# Reading a minibinder interface, mutation by mutation

The surface our binder covers has two main parts: a serine-rich loop, and a helical stretch where hydrophobic side chains give way to lysines. A glutamate on a strand sits nearby. This surface belongs to an Fe/B12 periplasmic-binding domain-containing protein from Schleiferilactobacillus perolens.

Here is the target, possibly one domain of that protein: MEVIIMKKGILATESNPVDYQSSSIVNAMLNSKYDKKALASLKKAYPDYDWREAGVQDLVKSTVDADLIILSRNAIAYEKQIKTANPDVEVKALQNT

And here is our 91-residue starting minibinder: SPPKITLKRLRYLLNQFAYYYKRYIMEEDKKLALLYKRRALRLAKILLKIYQGVQKGEMEFTDEQGNIVPPNPKAVKKGIKENKYAVKELQ

Co-folded model of the target and the binder:
């Protein structure tokens, strides 16, 4: 049986909304909707990739098995840290496609 | 004396809401998405009761040592407003 090898894509997101008394849940809700639309656009733009979403906290702590990491708008600040943890993975901001 | 919640517990509940809401939005299986939606709704209702209780003086924030942490009025008002919005969306 032949297995079709898909490239592996990750949409990097930031979704850790709260460190204080203040609620940030409306921002978290809006970001979730934005990230879903971004993921759908990536599946359309890169049909030869299997896309998944992953949090920046995981991406800065480990080398991941991916061919491309696309940074959601809220993940751009972590670009250097993600590249340091994943030096062999192409990393781009979402709007640079 | 009024019931107390640590700020660590408050942050945990807020993060759990963000997690289940994201799962709800991302999930393609309608049955599983409904489960995540219901969990997010329950959390929003709990959070609303916490912020409303704190606003009324019927509940208090503490640190991890049990010391009373004075509520920030702007944060509490925002917490009520946002969790009401979340409950309305998720009902």
């Amino acid at each position: 049986m032949e297995v079709i090898i898909m490239k592996k894509g990750i949409l990097a997101t930031e979704s850790n909304p709260v460190d204080y008394q203040s609620s940030s849940i409306v921002n978290a809700m809006l970001n979730s909707k934005y990230d879903k639309k971004a993921l759908a656009s990536l599946k359309k733009a890169y049909p030869d990739y299997d896309w998944r979403e992953a949090g920046v906290q995981d991406l800065v702590k480990s080398t991941v098995d991916a061919d491309l990491i696309i940074l959601s708008r809220n993940a751009i600040a972590y670009e250097k840290q993600i590249k340091t943890a994943n030096p062999d993975v192409e990393v781009k901001a979402l709007q640079n496609t | 004396s009024p019931p107390k919640i640590t700020l660590k517990r408050l942050r945990y509940l807020l993060n759990q809401f963000a997690y289940y809401y994201k799962r709800y939005i991302m999930e393609e299986d309608k049955k599983l998405a409904l489960l995540y939606k219901r969990r997010a709704l329950r959390l929003a209702k709990i959070l609303l009761k916490i912020y409303q209780g704190v606003q009324k003086g019927e509940m208090e924030f503490t640190d991890e040592q049990g010391n009373i942490v004075p509520p920030n009025p702007k944060a509490v008002k925002k917490g009520i407003k946002e969790n009401k919005y979340a409950v309305k969306e998720l009902q």

The binder makes most of its contacts through helices 1 and 3. Each trial mutates the best design so far, which we call the template, and is compared with it. Nothing is measured in a lab: structures are computed, and outcomes reflect how a model rates each interface.

## Trial 1: F17V/I25K

F17V/I25K is predicted to impair binding severely. In the template's helix 1, F17 rests on target I25 and M29, while the binder's own I25 lies against target S32, K33 and K36. The mutant cannot be placed reliably. Valine offers less hydrophobic surface, and lysine brings positive charge toward lysines, but we cannot separate the two effects.

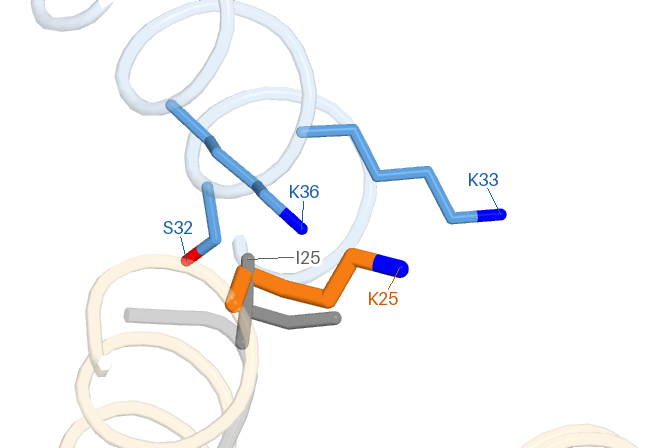
Binder I25K, with the old side chain gray, the new one orange, and target S32, K33 and K36 blue. These views use one predicted model apiece and draw its polar contacts as dashes; some don't hold up in repeat predictions, and the text doesn't count them.

## Trial 2: K22R/A86T

K22R/A86T is predicted to be tolerated, with no gain, so the template stays. Arginine keeps the salt bridge to target E53 and trades a hydrogen bond to T13 for a bridge to D35. On helix 3, threonine reaches target I25 as well as M29. Small losses elsewhere may offset these additions.

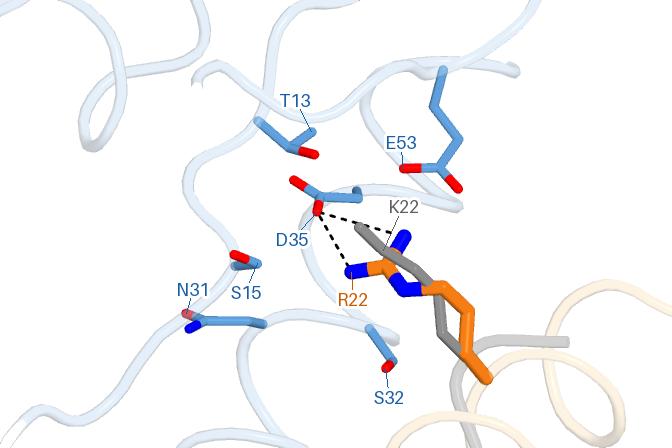
Binder K22R beside target T13, D35 and E53.

## Trial 3: E28Q/E89K

With E28Q/E89K, computed binding hardly moves. Binder loop residue 28 loses its salt bridge to target K43, and residue 89 now puts a like charge beside its former partner, target K33. Neither bridge appears essential.

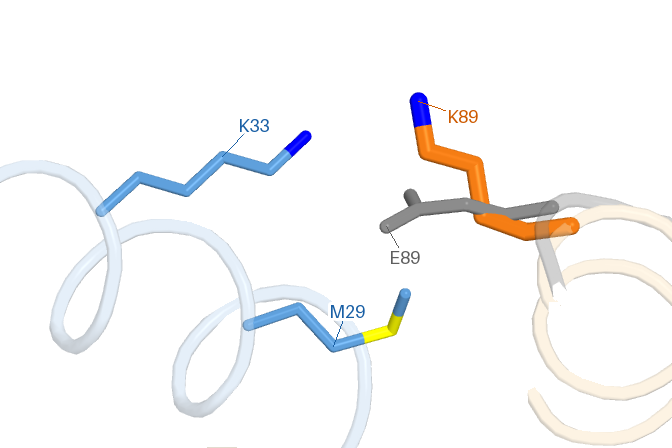
Binder E89K near target M29 and K33.

## Trial 4: I25W/A86I

I25W/A86I ranks far lower, with no dependable binding arrangement. Both side chains grow where the template already meets the target helix, around K33 and M29 respectively, so crowding is plausible.

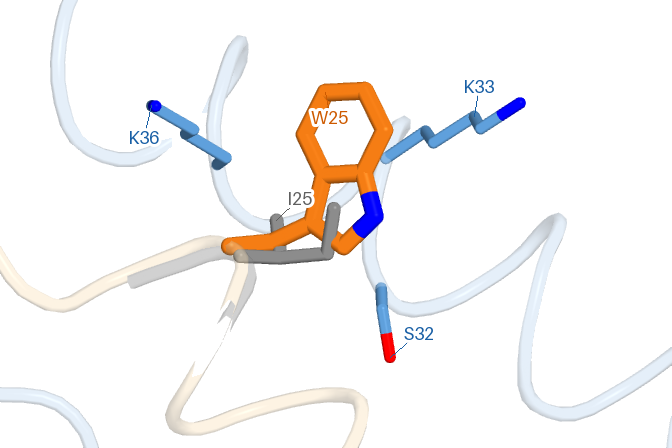
Binder I25W with target S32, K33 and K36.

## Trial 5: I25E/E82F

I25E/E82F is expected to hurt badly, and the binder's placement becomes uncertain. In the template, E82 hydrogen-bonds to target S23 and the backbone of target I25 and V26. Phenylalanine cannot do that. Meanwhile, glutamate at binder position 25 sacrifices a hydrophobic side chain, however attractive the nearby lysines look.

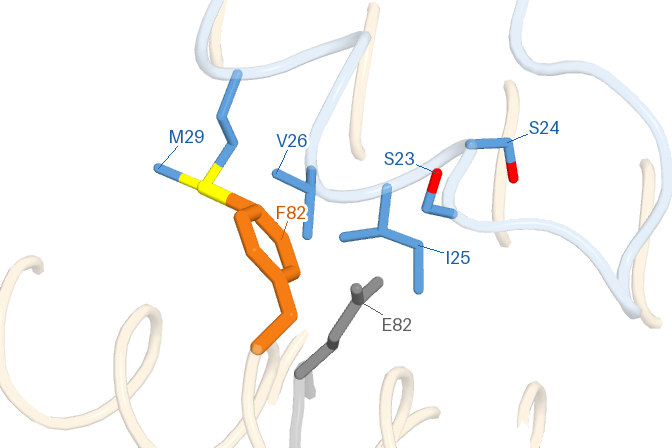
Binder E82F facing target S23, I25 and V26.

## Trial 6: P71Y/A86W

P71Y/A86W is predicted to be very damaging. Binder P71 only grazes target Q21, though it may shape its own loop, and A86 sits against target M29, where tryptophan may not fit. Without a trustworthy complex, both explanations remain guesses.

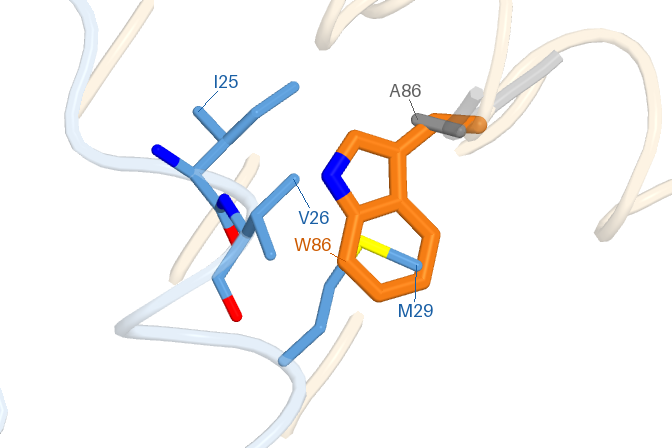
Binder A86W laid onto the template's pose, near target I25, V26 and M29.

## Trial 7: Y21K/E82M

For Y21K/E82M, computed binding drops sharply, and no clear arrangement emerges. The binder gives up the ring lying over target M29 and S32, along with the carboxylate that accepts backbone hydrogen bonds. Either loss could matter.

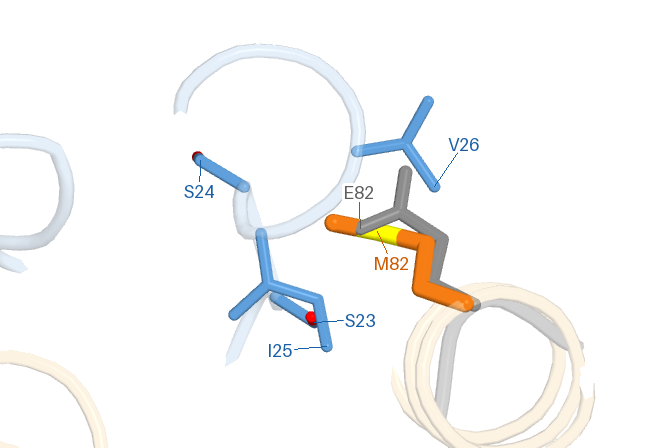
Binder E82M overlaid on the template's pose, with target S23 through V26.

## Trial 8: E82D/E89I

E82D/E89I ranks about level with the template, which we keep. The shorter aspartate still hydrogen-bonds to target S23 but loses the backbone bonds. Isoleucine touches target M29 without the K33 salt bridge. Perhaps having a carboxylate at binder position 82 matters more than its exact reach.

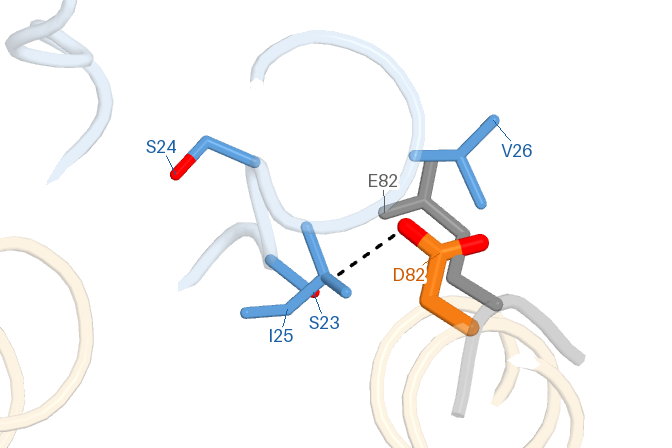
Binder E82D beside target S23 through V26.

## Trial 9: K22N/A86I

K22N/A86I is expected to hurt greatly, leaving no reliable complex. Short, neutral asparagine cannot replace the lysine's salt bridge to target E53. Isoleucine may also crowd target M29, although we again see it only alongside another mutation.

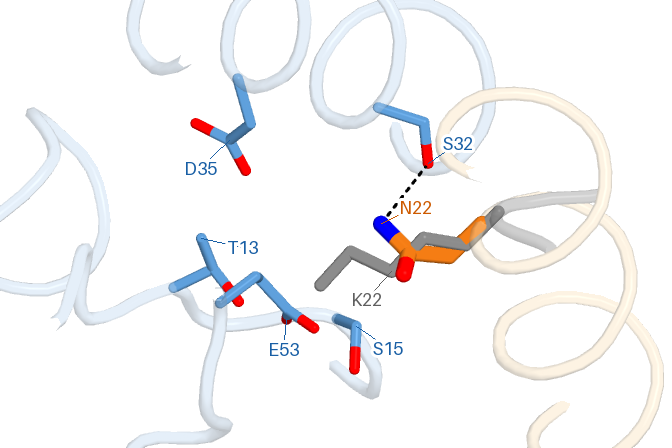
Binder K22N near target T13, S32 and E53.

## Trial 10: R11H/A86L

R11H/A86L ranks lower, and its placement is doubtful. Histidine may miss the contact that binder R11 makes with target V18, while leucine puts yet another bulky group toward target M29. Our template is still the starting design.

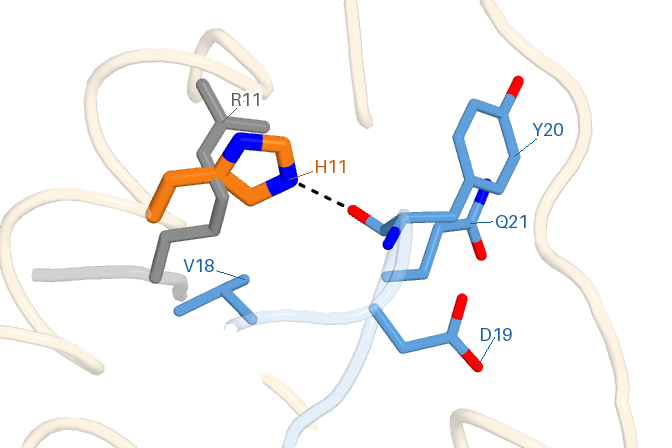
Binder R11H alongside target V18 through Q21.

## Trial 11: F17V/G79A

F17V/G79A is predicted to improve binding greatly and becomes the template. Valine keeps the contact with target I25 but loses M29. On helix 3, where glycine only brushes target S23, alanine settles against S22 and S23. The loop contacts also shift: binder L10, L14 and Y51 now engage target Y20.

Alanine may fill a gap and steady its helix. Since F17V also appears in the much lower-ranked trial 1, its companion mutation seems to matter.

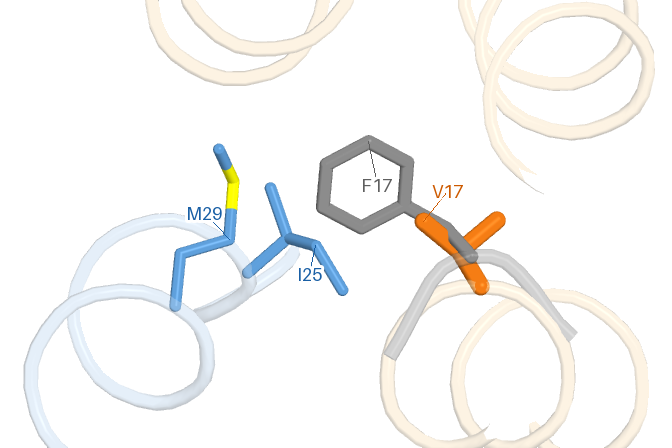
Binder F17V opposite target I25 and M29.

## Trial 12: P3K/V17F

With P3K/V17F, computed binding goes up, and we carry both forward. Binder position 3, on a strand, has no lasting target contact before or after. The restored phenylalanine again spans target I25 and M29, the more visible explanation, though an indirect effect of lysine remains possible. This also suggests that G79A drives the previous gain.

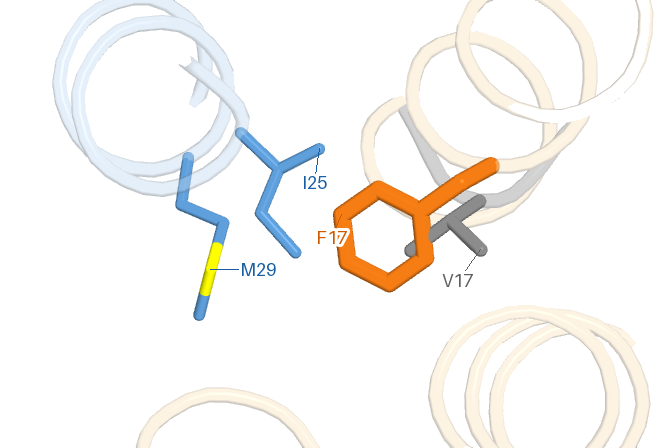
Binder V17F opposite target I25 and M29.

## Trial 13: Y21R/E28M

Y21R/E28M is predicted to be highly damaging, with no convincing placement. Losing the bridge to target K43 is tolerated in trial 3, so suspicion falls on putting a charge where binder Y21 covers target M29 and S32.

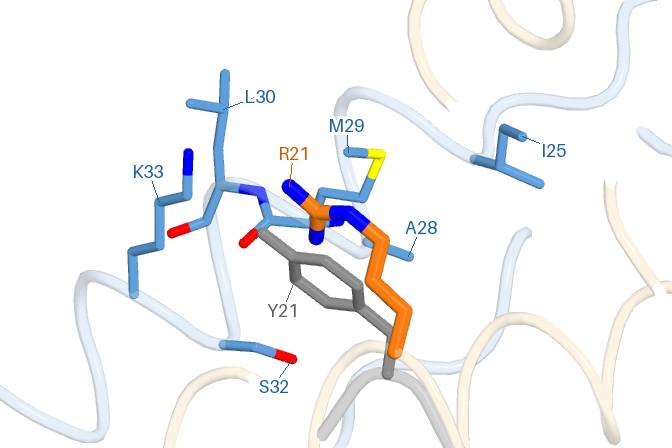
Binder Y21R set onto the template's pose, near target M29, S32 and K33.

## Trial 14: Y21M/K22Q

Y21M/K22Q is predicted to impair binding. Methionine holds on to target M29 but loses S32. Glutamine hydrogen-bonds to target S32 and E53, but the E53 salt bridge and T13 bond disappear. The missing ring, the missing charge or both may be responsible.

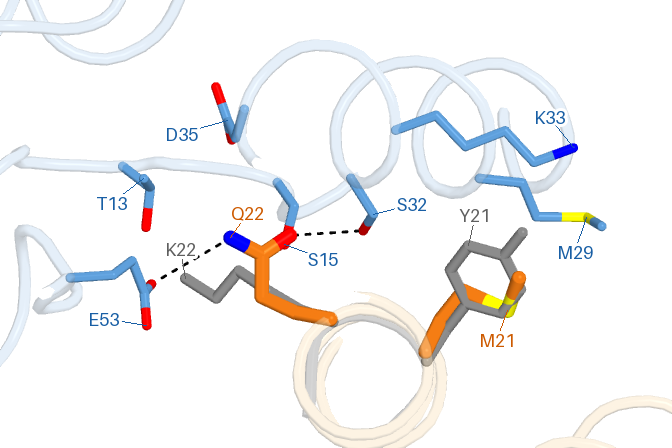
Binder Y21M/K22Q with target T13, M29, S32 and E53.

## Trial 15: E82Y/A86Y

E82Y/A86Y ranks far below the template and cannot be positioned with confidence. One ring replaces the carboxylate that bonds to the backbone of target S24, I25 and V26, and the other replaces a methyl against target M29. Lost hydrogen bonds and crowding are both plausible.

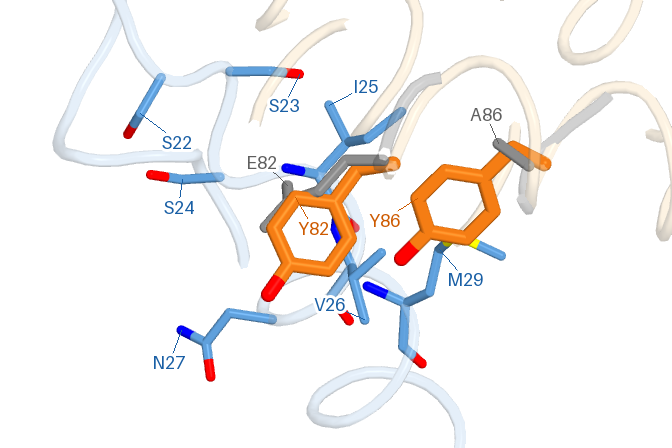
Binder E82Y/A86Y laid onto the template's pose, by target S24, I25, V26 and M29.

## Trial 16: L14I/K22Q

With L14I/K22Q, computed binding goes down. Isoleucine keeps leucine's target neighbours, P17, Y20 and S23. Glutamine hydrogen-bonds to target T13, S32 and E53, but again forms no salt bridge. Extra hydrogen bonds may not repay the lost charge, though isoleucine's different branching could also contribute.

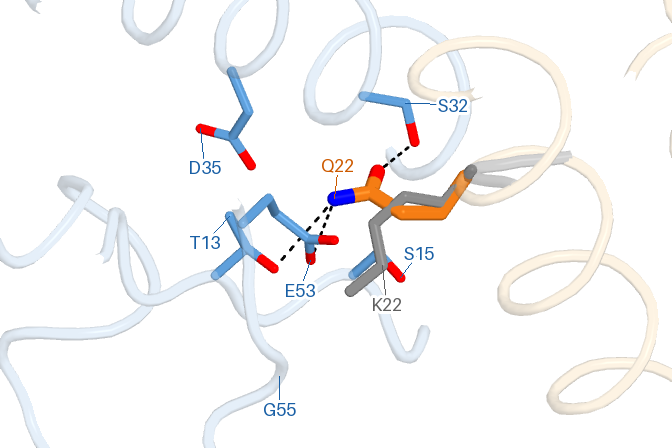
Binder K22Q among target T13, S32 and E53.

## Trial 17: A18V/A75Y

A18V/A75Y is predicted to be advantageous, and both mutations join the template. At binder position 18, the contact moves from target P17 to A28. Tyrosine offers more surface to the same target residues that alanine meets, Q21 and S22. Elsewhere, binder L14 gains contact with target V18, and binder Y51 with target Y20, while a few other contacts go. A snugger fit is plausible, but neither mutation earns the credit alone.

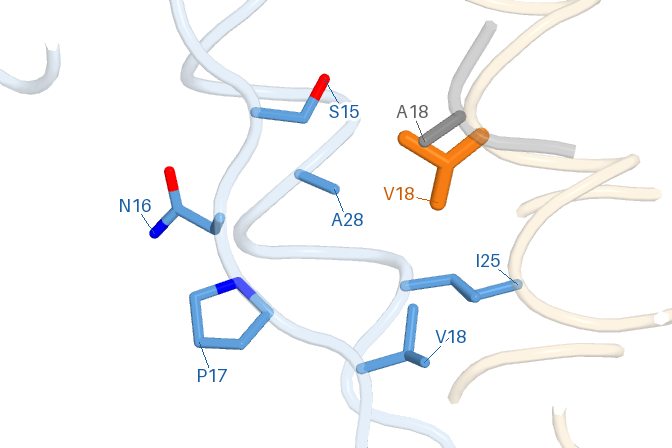
Binder A18V near target P17 and A28.

## P3K/A18V/A75Y/G79A together

The best design carries these four mutations and ranks far higher than the start, with a confidently predicted interface.

Its sequence is: SPKKITLKRLRYLLNQFVYYYKRYIMEEDKKLALLYKRRALRLAKILLKIYQGVQKGEMEFTDEQGNIVPPNPKYVKKAIKENKYAVKELQ

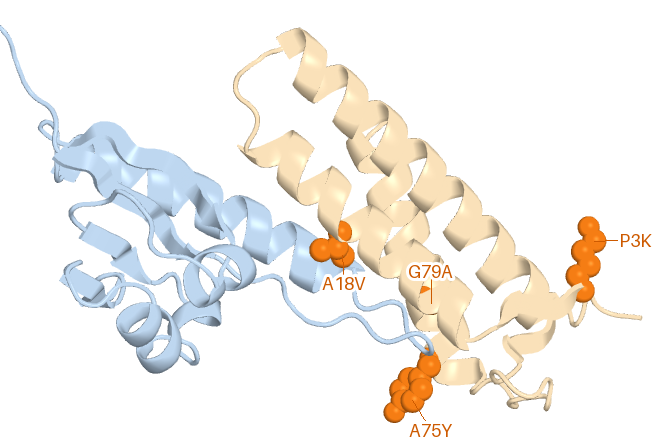
The final complex, with the target pale blue, the binder pale orange and side chains that differ from the start as orange spheres.

So what does this target want? Because mutations come in pairs, each preference is an inference. Along the target helix, the predictions favor a hydrophobic binder face: aromatic F17 and Y21 around target M29, with aliphatic V18 and I25 alongside. At the target loop, they favor binder L7, L10, L14, Y51 and F61 gathered around target Y20, with binder Y75 and a small A79 against target Q21 to S23.

Among polar contacts, they favor lysine or arginine at binder position 22, facing target E53, and glutamate or aspartate at 82, near the start of the target helix. The salt bridges from binder positions 28 and 89 look dispensable, while position 86 is best kept as small as alanine or threonine.

Finally, the predictions argue against bulk at binder position 86, neutral residues at 22, hydrophobic replacements at 82, losing the ring at 21, and charge or tryptophan at 25.